The starting design is an antibody Fv modelled against a histidine kinase sequence from Sulfitobacter.

Target: MNDSAKSLPTDDPRQKLLEAAKLVEDAAYDLASSHSSRLVSELIVIAAEMDRIAKAISLTERVQDEVTKI

Starting Fv: VH: QVQLQESGPGLVAPSQSLSITCTVSGFSLSRYRLNWVRQPPGKGLEWLGMIQLDGSTSYNSALKSRLSISKDNSKSQVFLKMNSLHTDDTARYYCARTRLGGFDYWGQGTTVTVSS VL: DIVLTQSPASLSASVGETVTITCRASGNIDGFIAWYQQKQGKSPQLLVYYASRLSDGVPSRFSGSGSGTQYSLKINSLQPDDFGSYYCQHTFGKKTFGGGTKLEIK

Predicted structure:
């Protein structure tokens, strides 16, 4: 695995955004046991947007039938 | 490549216990939450429970007293146990991964028949 | 726990038509709803999460909408490959599924 032999300070902005999205999603799940669905939903929206942007940053051509932004 | 595969006993007698294993590959159980879902023949989907990253669980309220979900991150396995089986527990049992609230990957499912 | 009332239970439509499946929740779910397609003999596949966001690889002719207690899945320009069953799911806290909609293509 690339980068597996060393600490992963990745310069890849796609990987940074994917990891940030995962951290926000995890926070949302941790808060869901004790906080309102409205607060948690705002975090899910943020995580989903980070994920979408990360997937739009690609070194290969990735074309979906349609990319819909909400 | 993300994959999930369920393995269970096939046929089980009433009053016995059901044990099913979900084996995953292409991702880590330390980073993704897993769910169990069942589907009786010709019927809809029923959520059974979820296991969190830290191993804590939540269950379907109607089935909670009979269910136990656990995992072994090092073996990439999640386990479902259901006690005190009835014929109504006959179903196809799936495991599924959570991503942003949706279940983005599912196993093929394993059929369990509860019959005398 | 949230109860989802999904309608219709079955639906027939022709290729090229637009269909809408609805899901009503017993209380406000704040967009925590997903939609799945299940073809006969296969596992469910995620179409939409968080009410309106398309899962990777899902054609844009699928769309989800709604807020509060009322949600919909819309399929524009129906294709032969779209027949099967569709399920909505409440995704916050304890999960629940709607009863399903069987879509038949004429």
């Amino acid at each position: 695995m690339n980068d597996s032999a060393k600490s992963l300070p990745t310069d890849d902005p796609r990987q940074k955004l994917l990891e940030a999205a995962k951290l926000v999603e995890d926070a949302a799940y941790d808060l869901a046991s004790s906080h309102s669905s409205r607060l948690v939903s705002e975090l899910i929206v943020i995580a989903a947007e980070m994920d979408r942007i990360a997937k739009a940053i690609s070194l290969t051509e990735r074309v979906q039938d349609e990319v819909t932004k909400i | 490549q993300v994959q999930l595969q369920e393995s269970g006993p096939g046929l089980v007698a009433p009053s016995q216990s059901l044990s099913i294993t979900c084996t995953v590959s292409g991702f880590s159980l330390s980073r993704y939450r897993l769910n169990w879902v069942r589907q009786p023949p010709g019927k809809g989907l029923e959520w059974l429970g979820m296991i969190q990253l830290d191993g804590s669980t939540s269950y379907n309220s109607a089935l909670k007293s009979r269910l136990s979900i656990s995992k072994d991150n090092s073996k990439s396995q999640v386990f479902l146990k259901m006690n005190s089986l009835h014929t109504d527990d006959t179903a196809r049992y799936y495991c599924a991964r959570t991503r942003l609230g949706g279940f983005d990957y599912w196993g093929q499912g394993t059929t369990v028949t509860v019959s005398s | 726990d949230i109860v989802l009332t999904q309608s219709p239970a079955s639906l027939s439509a022709s290729v090229g038509e637009t269909v809408t499946i609805t899901c009503r929740a017993s209380g406000n779910i704040d967009g925590f709803i997903a939609w799945y397609q299940q073809k006969q003999g296969k596992s469910p596949q995620l179409l939409v999460y968080y009410a309106s966001r398309l899962s990777d690889g899902v054609p844009s002719r699928f769309s989800g909408s709604g807020s509060g207690t009322q949600y919909s899945l819309k399929i524009n320009s129906l294709q032969p490959d779209d027949f099967g069953s569709y399920y909505c799911q409440h995704t916050f806290g304890k999960k629940t599924f709607g009863g399903g909609t069987k879509l038949e293509i004429k």

The Fv lies across two target helices and the short loop between them. Heavy and light chain residues carry the prefixes H: and L:, target residues have none, and numbering is sequential along each chain. H:R31, H:R33 and H:R99 form salt bridges with E19, D26, E25 and D51, while H:L100 sits among E25, A47, A48 and D51. The light chain lays aromatic rings along the stretch from A32 to V45 and pairs charges with E49 and K55. All structures and binding effects described here come from computation, not measurement. Each design is made from, and compared with, the baseline, the best design up to that point.

H:L100T/L:F32M/L:S52Y/L:R53K scores far below the starting design. No reliable binding mode emerges, so the new contacts are unknown. The substitutions shorten the leucine beside A47 and A48, remove the ring covering V40 and I44, and alter the partner of E49, but their effects cannot be separated.

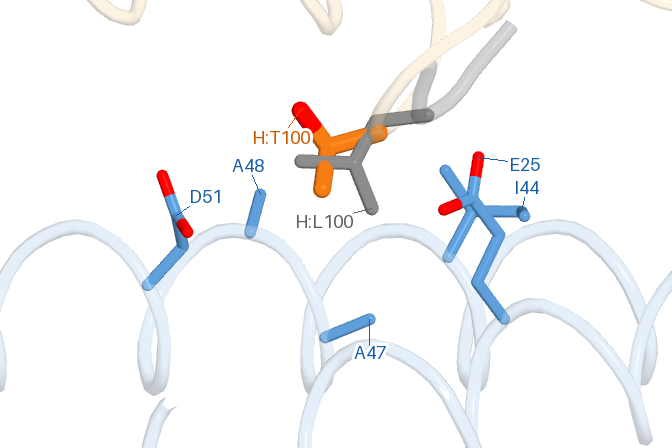
H:L100T is shown near E25, A47, A48 and D51, with the old side chain gray, the new one orange and target residues blue. Each close-up shows one of several predicted models, with close polar atoms joined by dashes; the text goes by what most predictions agree on, which may be fewer bonds.

H:L100F/L:D30L/L:F32W/L:S52Y scores level with the baseline and is not kept. H:F100 retains the leucine's contacts and adds a backbone hydrogen bond to Y29. L:W32 gains a hydrogen bond to S41, L:L30 loses the one to S37, and L:Y52 only grazes V45. Gains and losses may cancel.

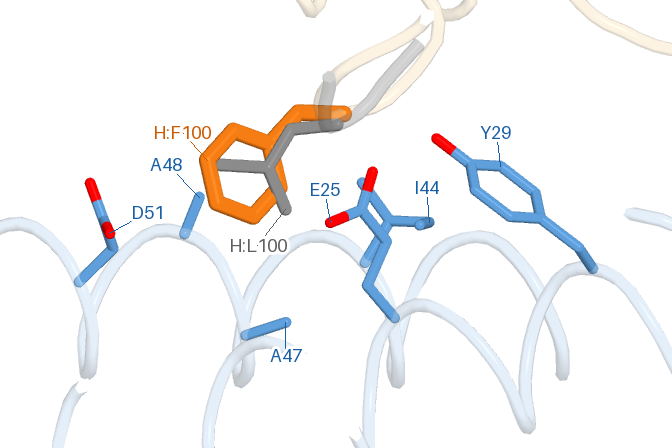
H:L100F is shown with E25, Y29, I44, A47, A48 and D51.

H:Y32R/L:D30Q/L:S52Y/L:F92Y is computed to be strongly unfavorable, and its placement on the target is uncertain. Arginine replaces a ring that rested against the positive K22, and a hydroxyl is added to the ring lying on A32, S37 and V40. Charge repulsion or a poorly accommodated polar group could contribute, though neither is tested alone.

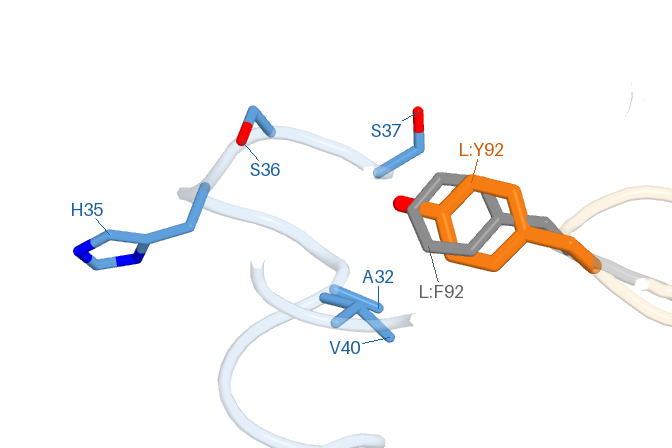
L:F92Y is shown with A32, H35, S36, S37 and V40.

H:L53R leaves the score essentially unchanged and is dropped. The leucine hardly reaches D26, whereas arginine forms salt bridges with both D26 and D30; elsewhere, L:D30 loses its packing against S37. H:R33 already pairs with D26, so a second positive charge here may add little.

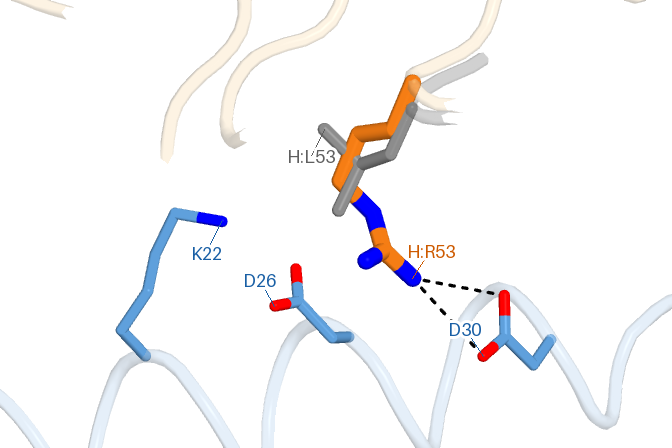
H:L53R is shown with K22, D26 and D30.

With H:L100N/L:D30E, the design falls far below the baseline and has no well-defined position on the target. Asparagine puts a polar amide where leucine met the methyl groups of A47 and A48, a plausible mismatch. The longer acid at L:30 might also disturb the hydrogen bond to S37.

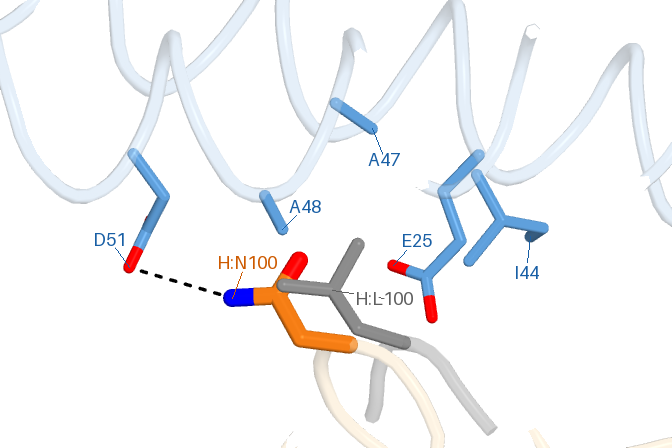
H:L100N is shown with E25, I44, A47, A48 and D51.

H:L100A/L:L54F is computed to be unfavorable, again without a dependable model of the complex. L:L54 has no consistent target contact, while alanine removes most of a side chain that touched four target residues. Lost packing at H:100 is the likelier explanation, although it is not isolated.

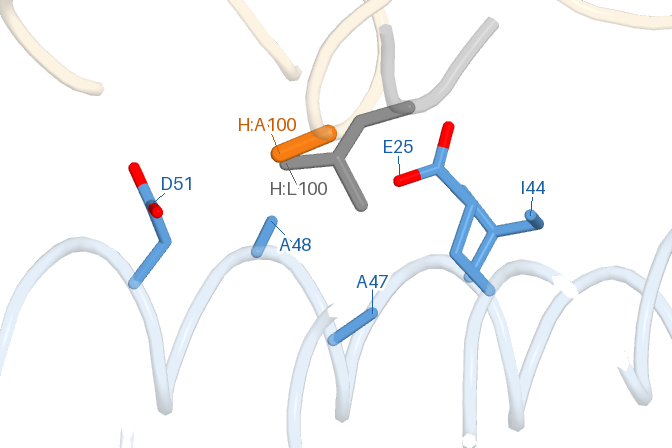
H:L100A is shown with E25, I44, A47, A48 and D51.

H:T98D/L:F32N scores above the starting design and becomes the baseline. Where threonine only brushed E25 and Y29, H:D98 lies against Y29 and hydrogen bonds to it. L:N32 exchanges the ring's broad packing for a hydrogen bond to the backbone of S37. Engaging Y29 may outweigh the lost packing, but the credit belongs to the pair.

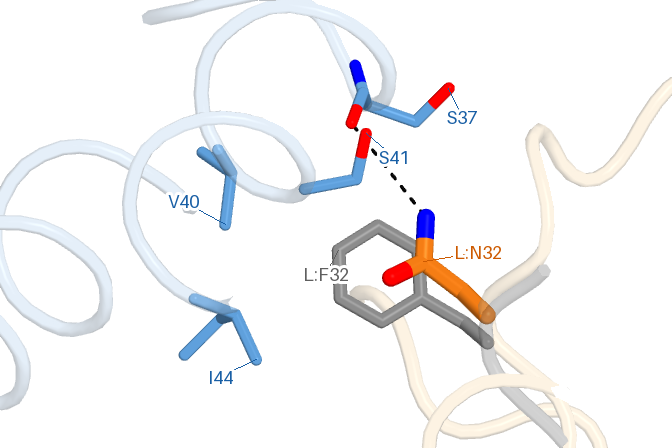
L:F32N is shown with S37, V40, S41 and I44.

On its own, H:R33H is computed to be highly unfavorable, leaving the binding mode unresolved. The arginine lay against Y29 and formed a salt bridge with D26. Histidine is shorter and mostly neutral, which suggests that reach and positive charge matter here despite the nearby K22.

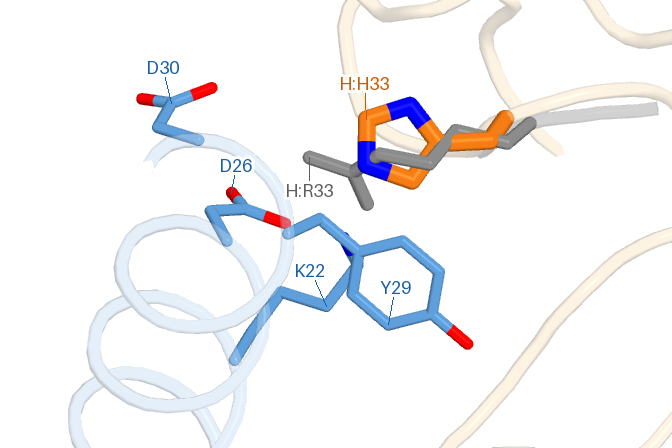
H:R33H is shown with K22, D26, Y29 and D30.

H:D98S/H:G101T/L:D30A/L:Y49V also scores far below the baseline, with no trustworthy complex to inspect. It removes the aspartates that hydrogen bonded to Y29 and S37, adds a branched side chain where the glycine backbone bonded to Y29, and shrinks a framework residue near A48. No single cause can be assigned.

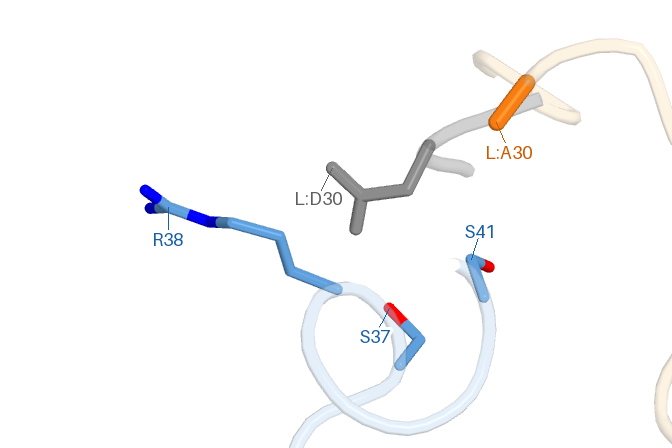
L:D30A is shown with S37, R38 and S41.

H:G101F is computed to be favorable and is carried forward. The backbone hydrogen bond to Y29 survives, and the new ring nestles against Y29, V40 and I44. It appears to cover a hydrophobic patch spanning both helices that glycine left open. H:M50 and the backbone of H:L100 also gain contacts with Y29.

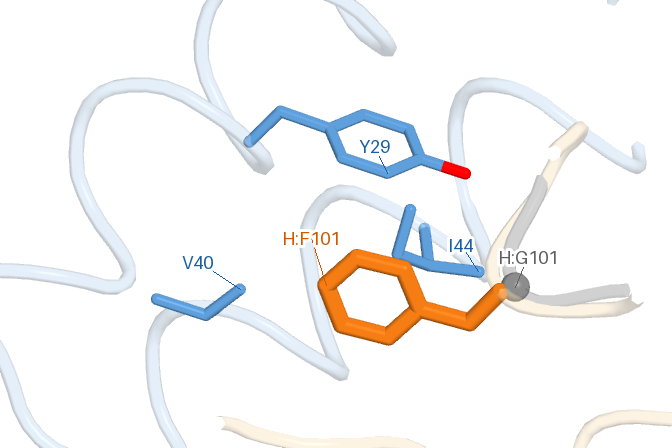
H:G101F is shown with Y29, V40 and I44.

H:R33N/L:R53Y scores below this new baseline. Asparagine gives up the salt bridges that H:R33 now makes with D26 and D30, and scarcely reaches Y29. L:Y53 stays against A48 and E49, with a hydrogen bond to E49 replacing the salt bridge. Given the histidine result, the loss of H:R33 is the more probable cause.

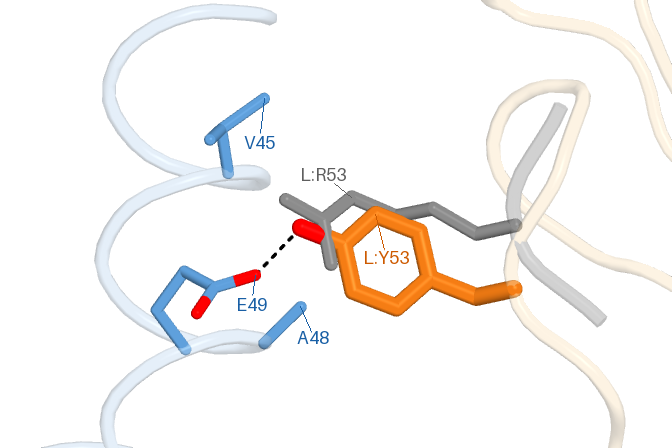
L:R53Y is shown with V45, A48 and E49.

For H:Y32W/L:D30R, the computed effect is unfavorable. Tryptophan meets K22 much as tyrosine did, but L:R30 loses the hydrogen bond to S37 and brings a positive charge close to R38. That repulsion may contribute, as may the loss of the salt bridges from H:R33 to D30 and from H:R99 to E25.

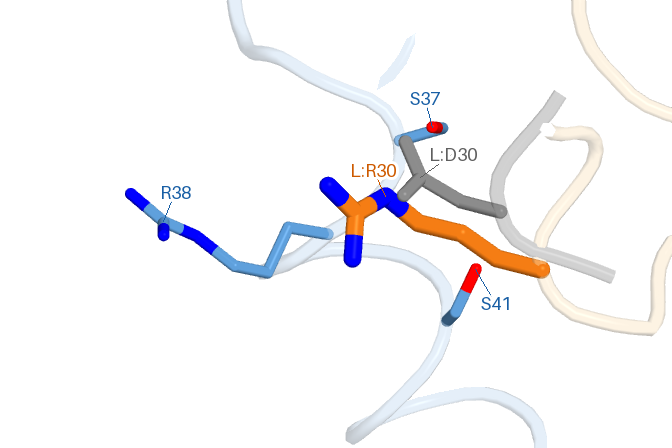
L:D30R is shown with S37, R38 and S41.

H:L53F/L:D56K scores well below the baseline, a large drop. Phenylalanine makes fuller contact with D26 but offers that acid no polar partner, and H:R33 loses its link to D30. The charge reversal at L:56 breaks the salt bridge with K55. Both changes seem poorly matched to their charged surroundings.

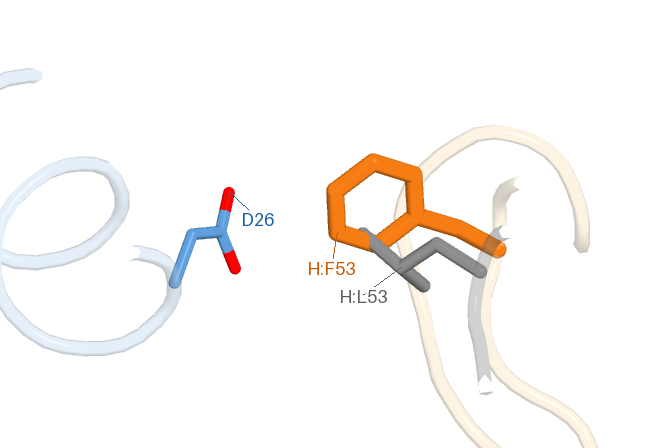
H:L53F is shown with D26.

H:Q52S/L:G31N/L:N32L/L:R53Y is computed to be favorable, and all four substitutions enter the baseline. Neither H:S52 nor L:N31 touches the target consistently. L:L32 rests against S37 and S41, which the asparagine by now only skims. L:Y53 covers V45 as well as A48 and E49, again trading the E49 salt bridge for a hydrogen bond. Broader light chain packing may explain the gain, although no substitution is isolated.

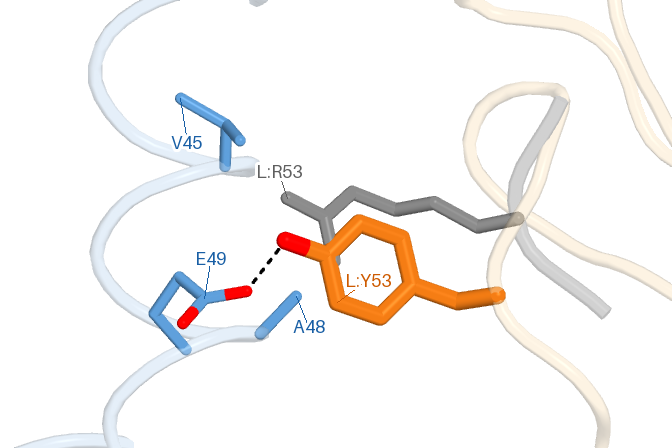
L:R53Y is shown with V45, A48 and E49.

Tested alone, H:L100F scores about the same as the baseline, so leucine stays. The ring contacts the same four residues and adds a backbone hydrogen bond to Y29, while H:R99 switches its salt bridge from D51 to E25. Either large hydrophobic side chain appears to fill this site adequately.

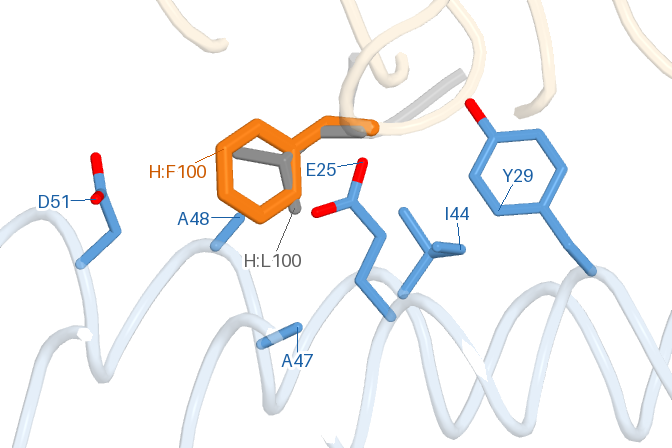
H:L100F is shown with E25, Y29, I44, A47, A48 and D51.

H:F101V is computed to be roughly neutral and is not adopted. Valine loses A28 and V40 but preserves the packing against Y29 and I44 and the backbone hydrogen bond, and H:R99 regains E25. Covering Y29 and I44 may therefore be this position's main contribution.

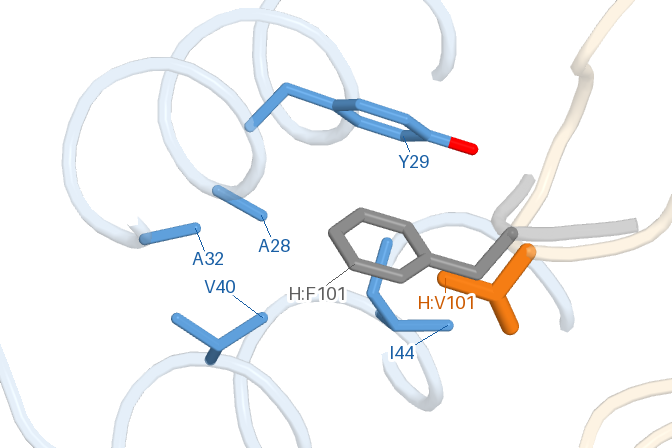
H:F101V is shown with A28, Y29, A32, V40 and I44.

L:Y49P scores below the baseline. This framework tyrosine has only marginal contact with A48 and D51, so direct contacts explain little. Proline may distort the backbone leading into CDR-L2, consistent with the neighboring L:Y50 losing its hydrogen bond to the backbone of S41.

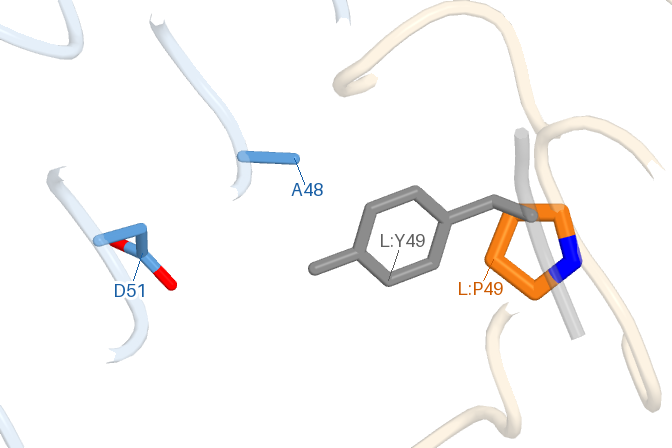
L:Y49P is shown with A48 and D51.

The best design overall carries H:Q52S/H:T98D/H:G101F/L:G31N/L:F32L/L:R53Y. It scores far above the starting design, and its interface is predicted with confidence.

Final Fv: VH: QVQLQESGPGLVAPSQSLSITCTVSGFSLSRYRLNWVRQPPGKGLEWLGMISLDGSTSYNSALKSRLSISKDNSKSQVFLKMNSLHTDDTARYYCARDRLFGFDYWGQGTTVTVSS VL: DIVLTQSPASLSASVGETVTITCRASGNIDNLIAWYQQKQGKSPQLLVYYASYLSDGVPSRFSGSGSGTQYSLKINSLQPDDFGSYYCQHTFGKKTFGGGTKLEIK

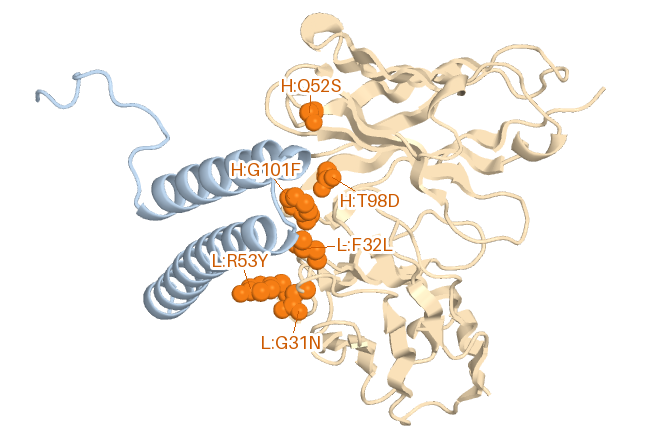
The whole final complex is shown with the target pale blue, the binder pale orange and the side chains that differ from the start as orange spheres.

Against this target, the predictions favor a hydrophobic center in CDR-H3 surrounded by matched charges. H:101 does best with a nonpolar side chain, phenylalanine or valine, covering Y29 and I44. H:100 suits leucine or phenylalanine against A47 and A48; every design with a small or polar residue there scores lower, though each has other substitutions too. Arginine is favored at H:33 to reach D26 and D30, and the best design uses aspartate at H:98 to hydrogen bond with Y29. It also retains H:R31 and H:R99, whose pairings with E19 and D51 are never tested by substitution.

On the light chain, the favored arrangement has aspartate at L:30 near S37 and R38, aspartate at L:56 opposite K55, leucine at L:32, and aromatic rings at L:50, L:53 and L:92 along the second helix and the adjoining loop. The predictions argue against shortening H:R33, placing proline at L:49 and, less directly, putting positive charges opposite K22, R38 or K55. Extra salt bridges from H:53 bring no computed benefit, whereas covering the hydrophobic surface between the helices gives the one gain traceable to a single substitution.